User: How does this nanobody sit on its target, a bacterial 3-oxoacyl-[acyl-carrier-protein] reductase?

Target: MFRLDGKVALVTGGTRGIGRSCSELLAQAGARVVMAYRGNAEAAQEAVAAIEAAGGQAEAVQLDVADGAAVDAVIKDVTKRLGGLDILVNNAGIARDQLLLRVKQDEIDQTFATNVAGAIYCAKAAIRPMMRAKAGRIINLSSVVGETGNPGQVVYSASKAALLGLTKTLAREYASRGITVNAVAPGYIDTDMTSSLSDEIKEGIVSSTPLGRVGRPEEVAAAVLFLASDEAGYVTGQTIRVNGGMYV

Starting design: QVQLQESGGGLVQAGGSLRLSCAASGRTSSIYEIGWFRQAPGTEREFVAAISWSDGDSYYADSVKGRFTISIDKAKNTVYLQMNSLKPEDTAVYYCAALARVLEYHRALYWGQGTQVTVSS

Here is the predicted structure of the unmutated complex.
């Protein structure tokens, strides 16, 4: 159950944080995982090695998702070399957070180019092999703040809200082709492995989260694995919120 | 967690000057920017100025532009608001606020307790 044997997956931002946990879990389930990364080749090599050491199949590819031509080239290459593309996880994203009156145009442009246009470019390129296969899974990593908002995060929140709209549209457009499109909206997730949160910060998060703790990246990845599986074939256009109850 | 403490408020005659200080403590490495807001009695809190912690880039409300200067001393973890050519309409409680990282993609806005500035005519 929830096996991905013989599937090819692309995870953008797939070598660190939530994206890395997605890559690891999809590979553990039997998928061949291509992890796109933008600039940290060392982290990418480490992520590949970790997956291979656990018996999985992975590779890494440098890709700035804001570059639509590069996206098209990478996905064509992956499709040709690996025989298709079955699963796309749009996880690449950036945050350039400031109070509204200090927000700059280039920060808006960069954030939307990566978080929104990049997701669209990847989906556009992935649709072709998925239509040929009459099967596919697109999973977009949104955020709880895309629905709740958060002071100081107007551009990031707007970009993550935009993913919900494109999820719904693509789900409707491609359902007849056997392709599902869904979002996962994480809440507070602890991806910082180099330092622990102070007890004071943890207490603040605990008080706002009914489950009383921060989530783990693997708990987000589990929702992504479910949505990527054959078992999720009737789930499309939906948003799975992985937030410990902080937003329902 | 970030704690903010304002100082430097007081009574000044119109046309005079004051310098407010905002001392930050706690996880100051998590701060992206510090700003000043003010609230006069019976009004809503309004933006005054803000400065980027990393590069010193700043922005001012139109009502104070040219008269107020925001600056940062990273060594002391302190942000200053130099207020020149003060007018009676500048009378307010001035609050310092910091936008800081809590988690990779989550921020919080922390507030100080406020300092009273009174400008007499």
């Amino acid at each position: 159950m929830f096996r991905l044997d013989g599937k090819v997956a692309l995870v953008t931002g797939g070598t660190r944080g939530i994206g890395r946990s997605c890559s690891e879990l999809l590979a553990q389930a039997g998928a061949r995982v291509v992890m796109a990364y933008r600039g940290n080749a060392e982290a990418a090599q480490e992520a590949v090695a970790a997956i291979e050491a656990a018996g999985g199949q992975a590779e890494a590819v440098q890709l700035d998702v804001a570059d639509g031509a590069a996206v098209d080239a990478v996905i064509k290459d992956v499709t040709k070399r690996l025989g298709g593309l079955d699963i796309l996880v749009n996880n690449a994203g950036i945050a350039r957070d400031q109070l509204l009156l200090r927000v700059k145009q280039d920060e808006i442009d960069q954030t939307f180019a990566t978080n929104v246009a990049g997701a669209i470019y990847c989906a556009k390129a992935a649709i072709r092999p998925m239509m040929r296969a009459k099967a596919g899974r697109i999973i977009n990593l949104s955020s709880v703040v895309g629905e709740t908002g958060n002071p100081g995060q107007v551009v990031y929140s707007a970009s993550k809200a935009a993913l919900l709209g494109l999820t719904k549209t693509l789900a409707r457009e491609y359902a007849s082709r056997g392709i599902t499109v869904n979002a996962v909206a994480p809440g507070y997730i602890d991806t910082d492995m180099t330092s622990s949160l102070s007890d004071e910060i943890k207490e603040g998060i605990v008080s706002s989260t009914p489950l009383g703790r921060v989530g783990r990246p693997e708990e987000v990845a589990a929702a992504v694995l479910f949505l990527a599986s054959d078992e999720a074939g009737y789930v499309t256009g939906q948003t799975i919120r992985v937030n410990g109850g902080m937003y329902v | 967690q970030v704690q903010l403490q304002e100082s430097g408020g007081g009574l000044v005659q119109a046309g005079g000057s004051l310098r407010l200080s905002c001392a930050a403590s706690g996880r100051t490495s998590s701060i992206y920017e510090i700003g000043w807001f003010r609230q006069a009695p019976g009004t809503e809190r309004e933006f005054v100025a803000a400065i980027s912690w990393s590069d010193g880039d700043s922005y001012y409300a139109d009502s104070v532009k040219g008269r107020f200067t925001i600056s940062i001393d990273k060594a002391k973890n302190t942000v200053y608001l130099q207020m020149n050519s003060l007018k009676p309409e500048d009378t307010a409680v001035y609050y310092c606020a910091a936008l800081a990282r809590v988690l990779e993609y989550h921020r919080a806005l922390y507030w100080g307790q406020g300092t009273q500035v009174t400008v007499s005519s």

Advisor: Every structure and binding effect here is a computer prediction, not a measurement. With each chain numbered sequentially, the binder's CDR3 reaches target R16, Y156 and Y188, while its CDR1, CDR2 and framework surround target L99, L101 and R102.

User: What does S52Y do? This CDR2 serine only grazes target R102.

Advisor: The variant ranks worse and has no reliable pose. Tyrosine may be too bulky here.

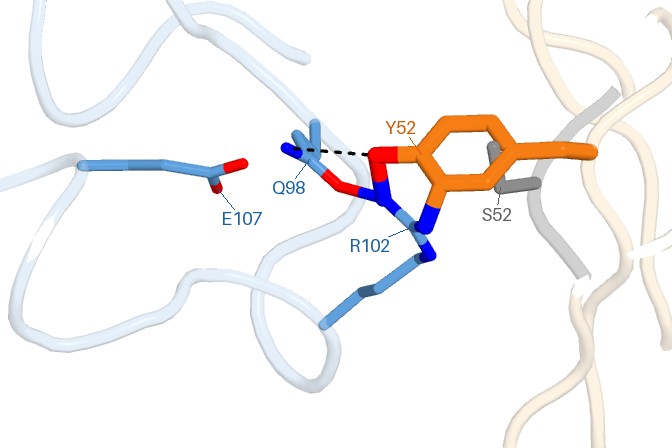
S52Y near target Q98, R102 and E107, with the old side chain gray, the new one orange and target residues blue. Throughout, dashed lines are the polar contacts of just the one model drawn; only those that persist from model to model count as bonds in the text.

User: And E33I with Y105M? In CDR1, E33 forms a salt bridge with target R102 and hydrogen-bonds to target L99's backbone. In CDR3, Y105 rests against target A95 and Y156 and hydrogen-bonds to G93 and Q153.

Advisor: The pair is predicted to be harmful, leaving the pose uncertain. Both swaps remove polar groups, but their effects cannot be separated.

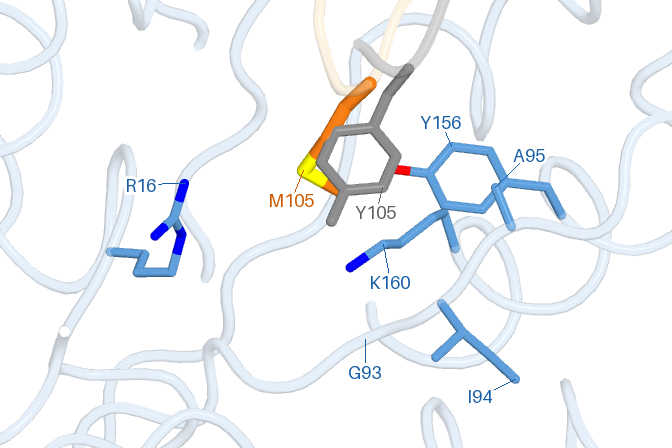
Y105M near target G93, A95 and Y156.

User: What about R107A? This CDR3 arginine pairs with target D97, touches Q153 and bonds through its backbone to N150.

Advisor: It ranks better and becomes the best design so far. Alanine gives up the salt bridge, but its backbone bonds to both target N150 and Q153. Binder Y32 now reaches target D97, and binder Y105 reaches target I94. A small residue probably lets the loop settle closer.

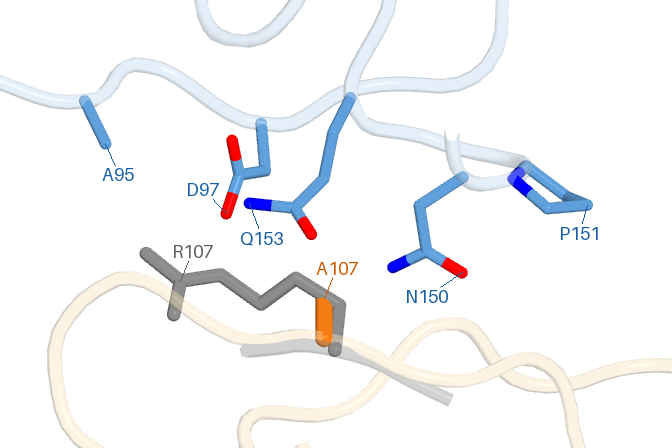
R107A near target D97, N150 and Q153.

User: Building on that, L103I? This CDR3 leucine leans on target Y188.

Advisor: The swap is predicted to be harmless, with no real gain, so leucine stays. Isoleucine also touches target I189, D190 and L197, while binder Y59 loses target R102. Extra contacts need not mean improvement.

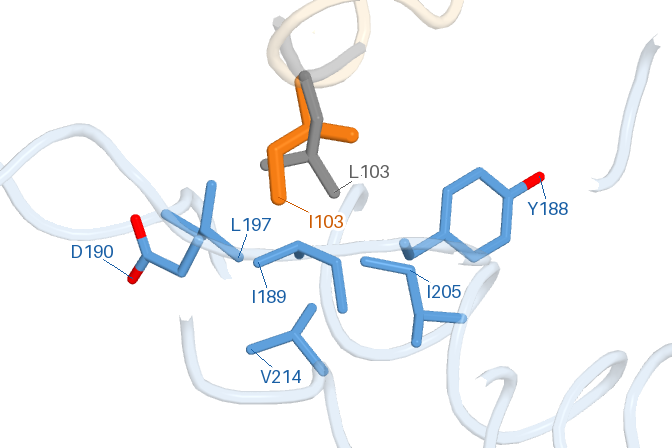
L103I near target Y188, I189, D190 and L197.

User: E33V with E104L? E33 holds target L99 and R102, while E104 in CDR3 pairs with target R16 and hydrogen-bonds to T191.

Advisor: This variant is expected to be a far weaker binder, with no dependable pose. Losing two salt bridges is the likely cause, though each swap's share is unknown.

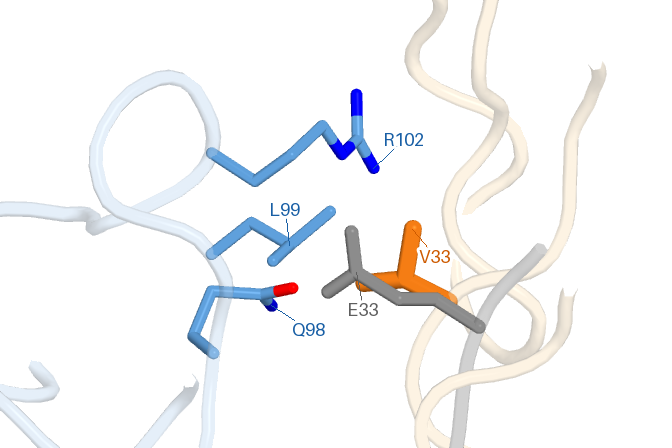
E33V near target Q98, L99 and R102.

User: Y59H with H106F? In CDR2, Y59 lies against target L101 and R102. In CDR3, H106 touches target Y188 and bonds to G187's backbone.

Advisor: The calculation favors the pair, making this the best design so far. H59 keeps only target L101. F106 gives up the hydrogen bond but nestles against target V144, V145, G187 and Y188. That greasy patch plausibly suits phenylalanine, although neither swap is tested alone.

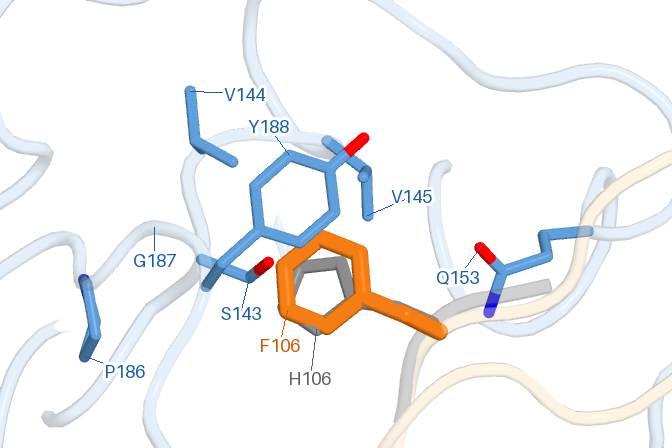
H106F near target V144, V145, G187 and Y188.

User: What about E104S, changing the glutamate that meets target R16 and T191?

Advisor: It ranks far lower, and no trustworthy pose emerges. Serine is short and uncharged, so it presumably cannot replace the bridge to target R16.

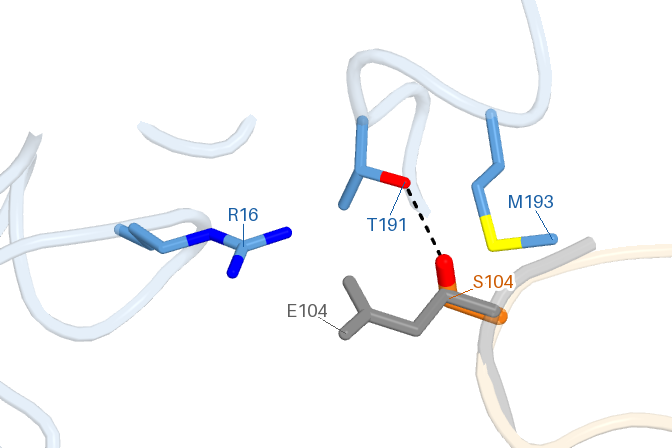
E104S near target R16 and T191.

User: A107S? The alanine touches target D97 and Q153, with backbone bonds to N150 and Q153.

Advisor: The calculation disfavors it. Serine gains a hydrogen bond to target D97 but loses the backbone bond to Q153. Arginine also lacks that bond, suggesting it matters more than a polar link to D97.

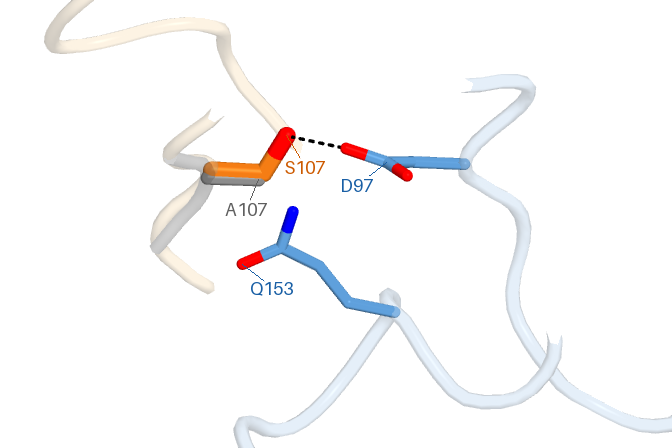
A107S near target D97 and Q153.

User: A50E with A107R? A50 in CDR2 just brushes target R102, and A107 sits against target D97 and Q153.

Advisor: Together they rank much worse, with no clear pose. Restoring arginine undoes an earlier gain, and glutamate may crowd the binder's acidic residues around target R102, but the size of the drop cannot be pinned on either.

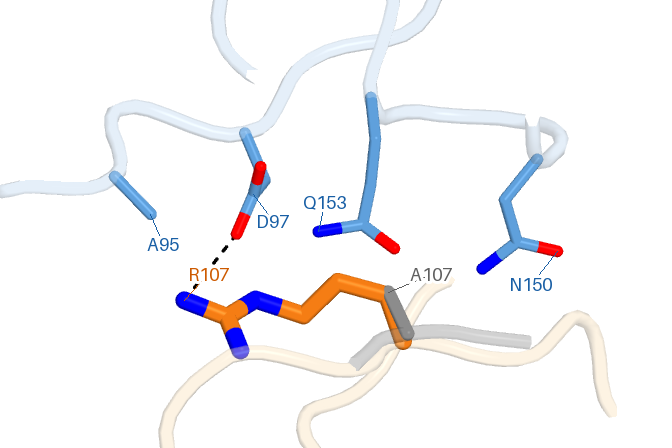
A107R near target D97, N150 and Q153.

User: Y105Q? The tyrosine now lies against target I94, A95 and Y156, and bonds to G93 and Q153.

Advisor: This is predicted to be very harmful. Glutamine keeps both hydrogen bonds and adds one to target Y156, yet loses I94 and A95. The ring's broad nonpolar surface seems to count for more than another bond.

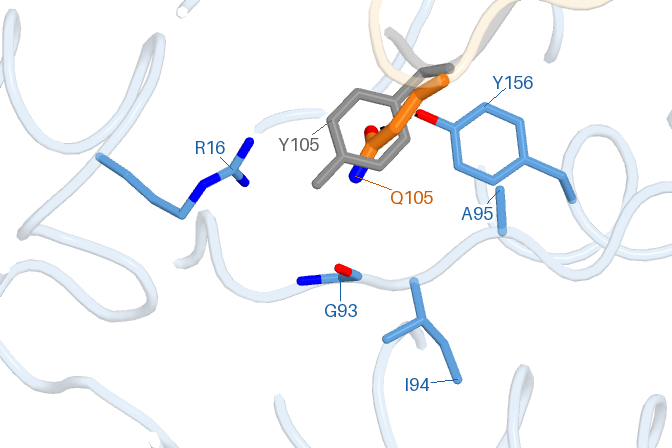
Y105Q near target G93, I94, A95 and Y156.

User: L103F? The leucine currently touches target Y188 and L197.

Advisor: The variant ranks lower. Phenylalanine additionally reaches target I205 and V214, while binder E33 loses some packing against target R102. The larger ring may shift the binder, but the contacts offer no clear explanation.

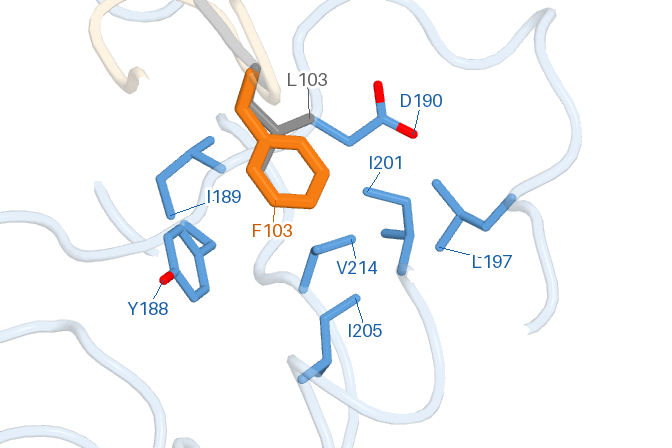
L103F near target Y188, L197, I205 and V214.

User: How does S52Y fare on the best design so far, where the serine still skims target R102?

Advisor: It is strongly disfavored by the calculation, again without a reliable pose. Seeing this in two backgrounds suggests there is little room for a large ring.

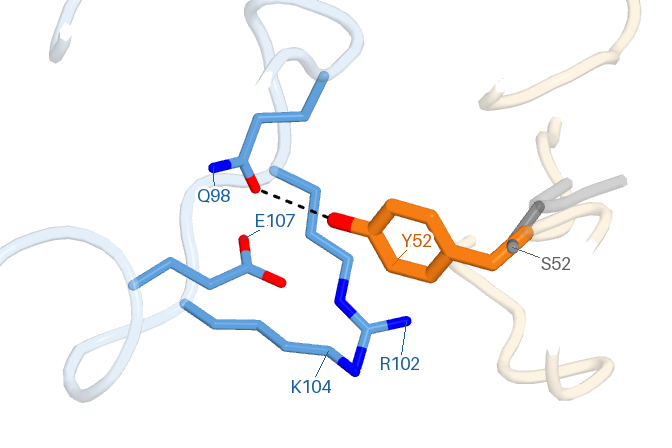
S52Y near target Q98, R102, K104 and E107.

User: E33G alone? The glutamate still holds target R102 and L99.

Advisor: Expect a much weaker binder, and the prediction settles on no credible pose. This isolates position 33. Glycine can make neither side-chain bond, which probably removes an anchor.

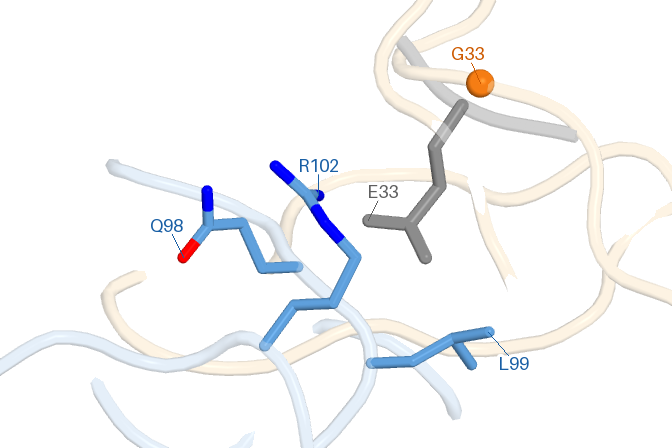
E33G laid onto the earlier design's pose, near target Q98, L99 and R102.

User: Y105R, replacing the ring that sits against target I94, A95 and Y156?

Advisor: It ranks worse. Arginine keeps the bonds to target G93 and Q153 and contact with I94 and Y156, but loses A95. Its long chain may mimic the ring better than glutamine does, though imperfectly.

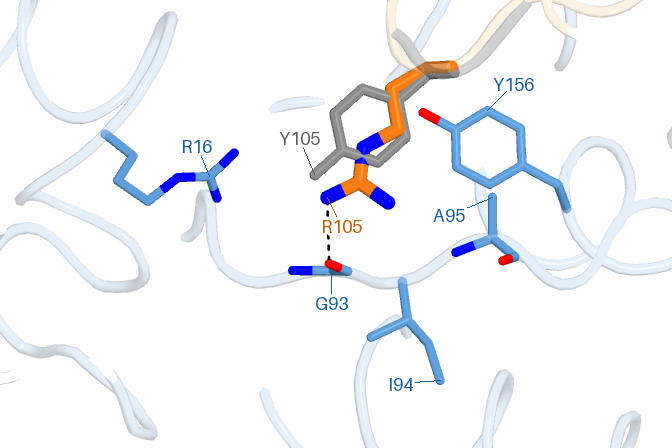
Y105R near target G93, I94, A95 and Y156.

User: L103V, shortening the side chain that meets target Y188 and L197?

Advisor: The ranking is essentially unchanged, so leucine remains. Valine keeps only target Y188, and binder L99 gains contact with target D97. Contact with target L197 appears dispensable.

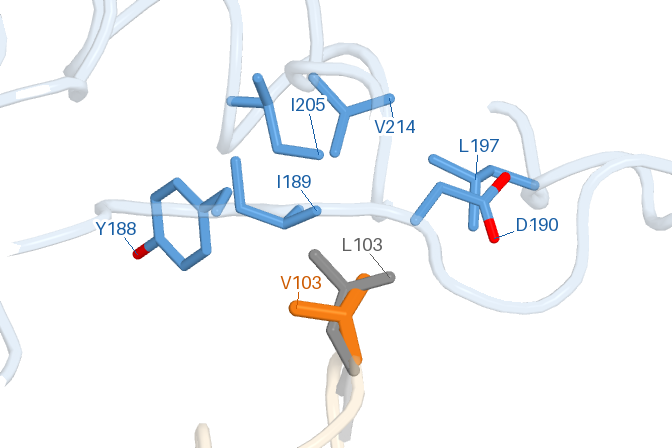
L103V near target Y188 and L197.

User: Y32L? This CDR1 tyrosine rests on target D97.

Advisor: The swap is predicted to be helpful and joins the best design so far. Leucine hardly reaches target D97, but binder R101 now forms a salt bridge with it. Removing the ring may clear the way for that arginine.

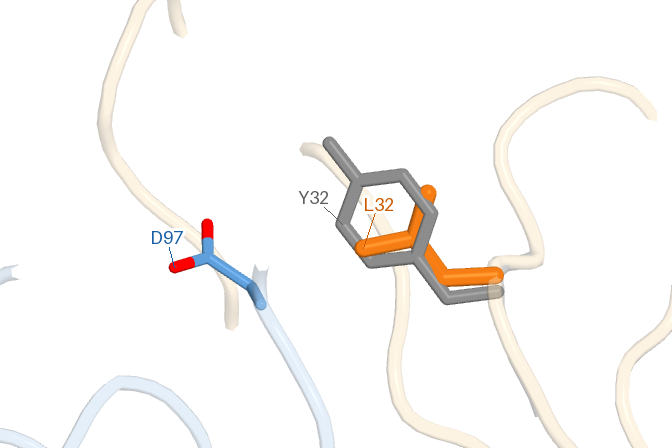
Y32L near target D97.

User: E33D? The glutamate touches target Q98, bonds to L99's backbone and pairs with R102.

Advisor: It ranks about level, and glutamate is retained. Aspartate preserves the salt bridge and hydrogen bond, though some packing is lost, including that of binder positions 33 and 109 on target L99. The acidic group appears to matter more than its reach.

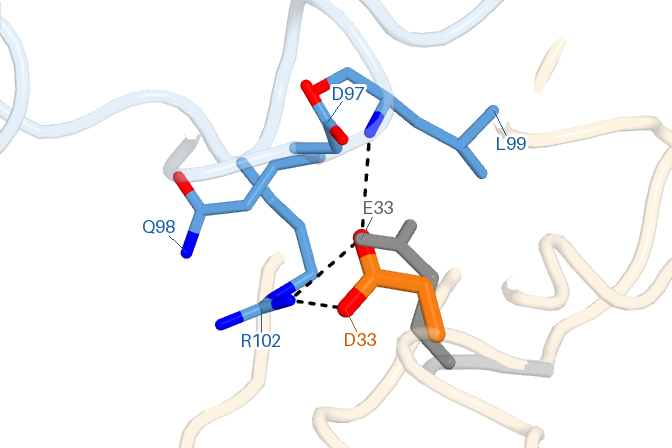
E33D near target Q98, L99 and R102.

User: Which design comes out best overall?

Advisor: The one carrying Y32L, Y59H, H106F and R107A. It ranks far higher than the start, with moderate confidence in its predicted interface.

Final design: QVQLQESGGGLVQAGGSLRLSCAASGRTSSILEIGWFRQAPGTEREFVAAISWSDGDSHYADSVKGRFTISIDKAKNTVYLQMNSLKPEDTAVYYCAALARVLEYFAALYWGQGTQVTVSS

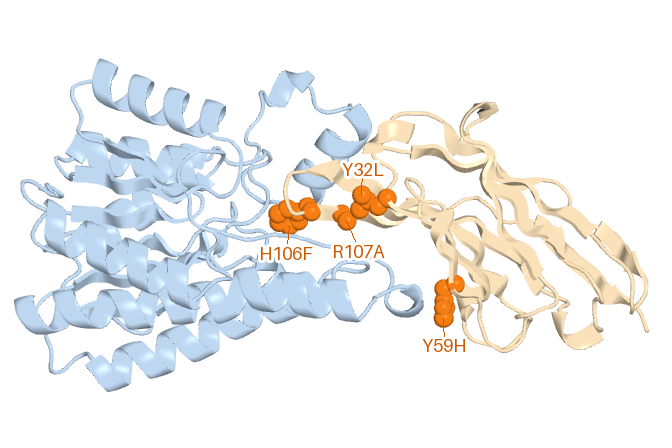
The final complex, with the target pale blue, the binder pale orange and side chains that differ from the start as orange spheres.

User: So what does this target want from a binder?

Advisor: The predictions favor two acidic anchors: glutamate or aspartate at binder position 33 for target R102, and glutamate at 104 for target R16. They favor tyrosine at 105 against target I94 and Y156, and alanine at 107, whose backbone bonds to target N150 and Q153. Leucine at 32 is preferred to tyrosine, apparently letting binder R101 reach target D97. Phenylalanine at 106, against target V144, V145 and Y188, is favored together with histidine at 59. Position 103 accepts leucine, isoleucine or valine beside target Y188.

The predictions argue against removing either anchor's charge, placing tyrosine at 52 or phenylalanine at 103, trading the ring at 105 for glutamine or arginine, and enlarging 107 to serine or arginine.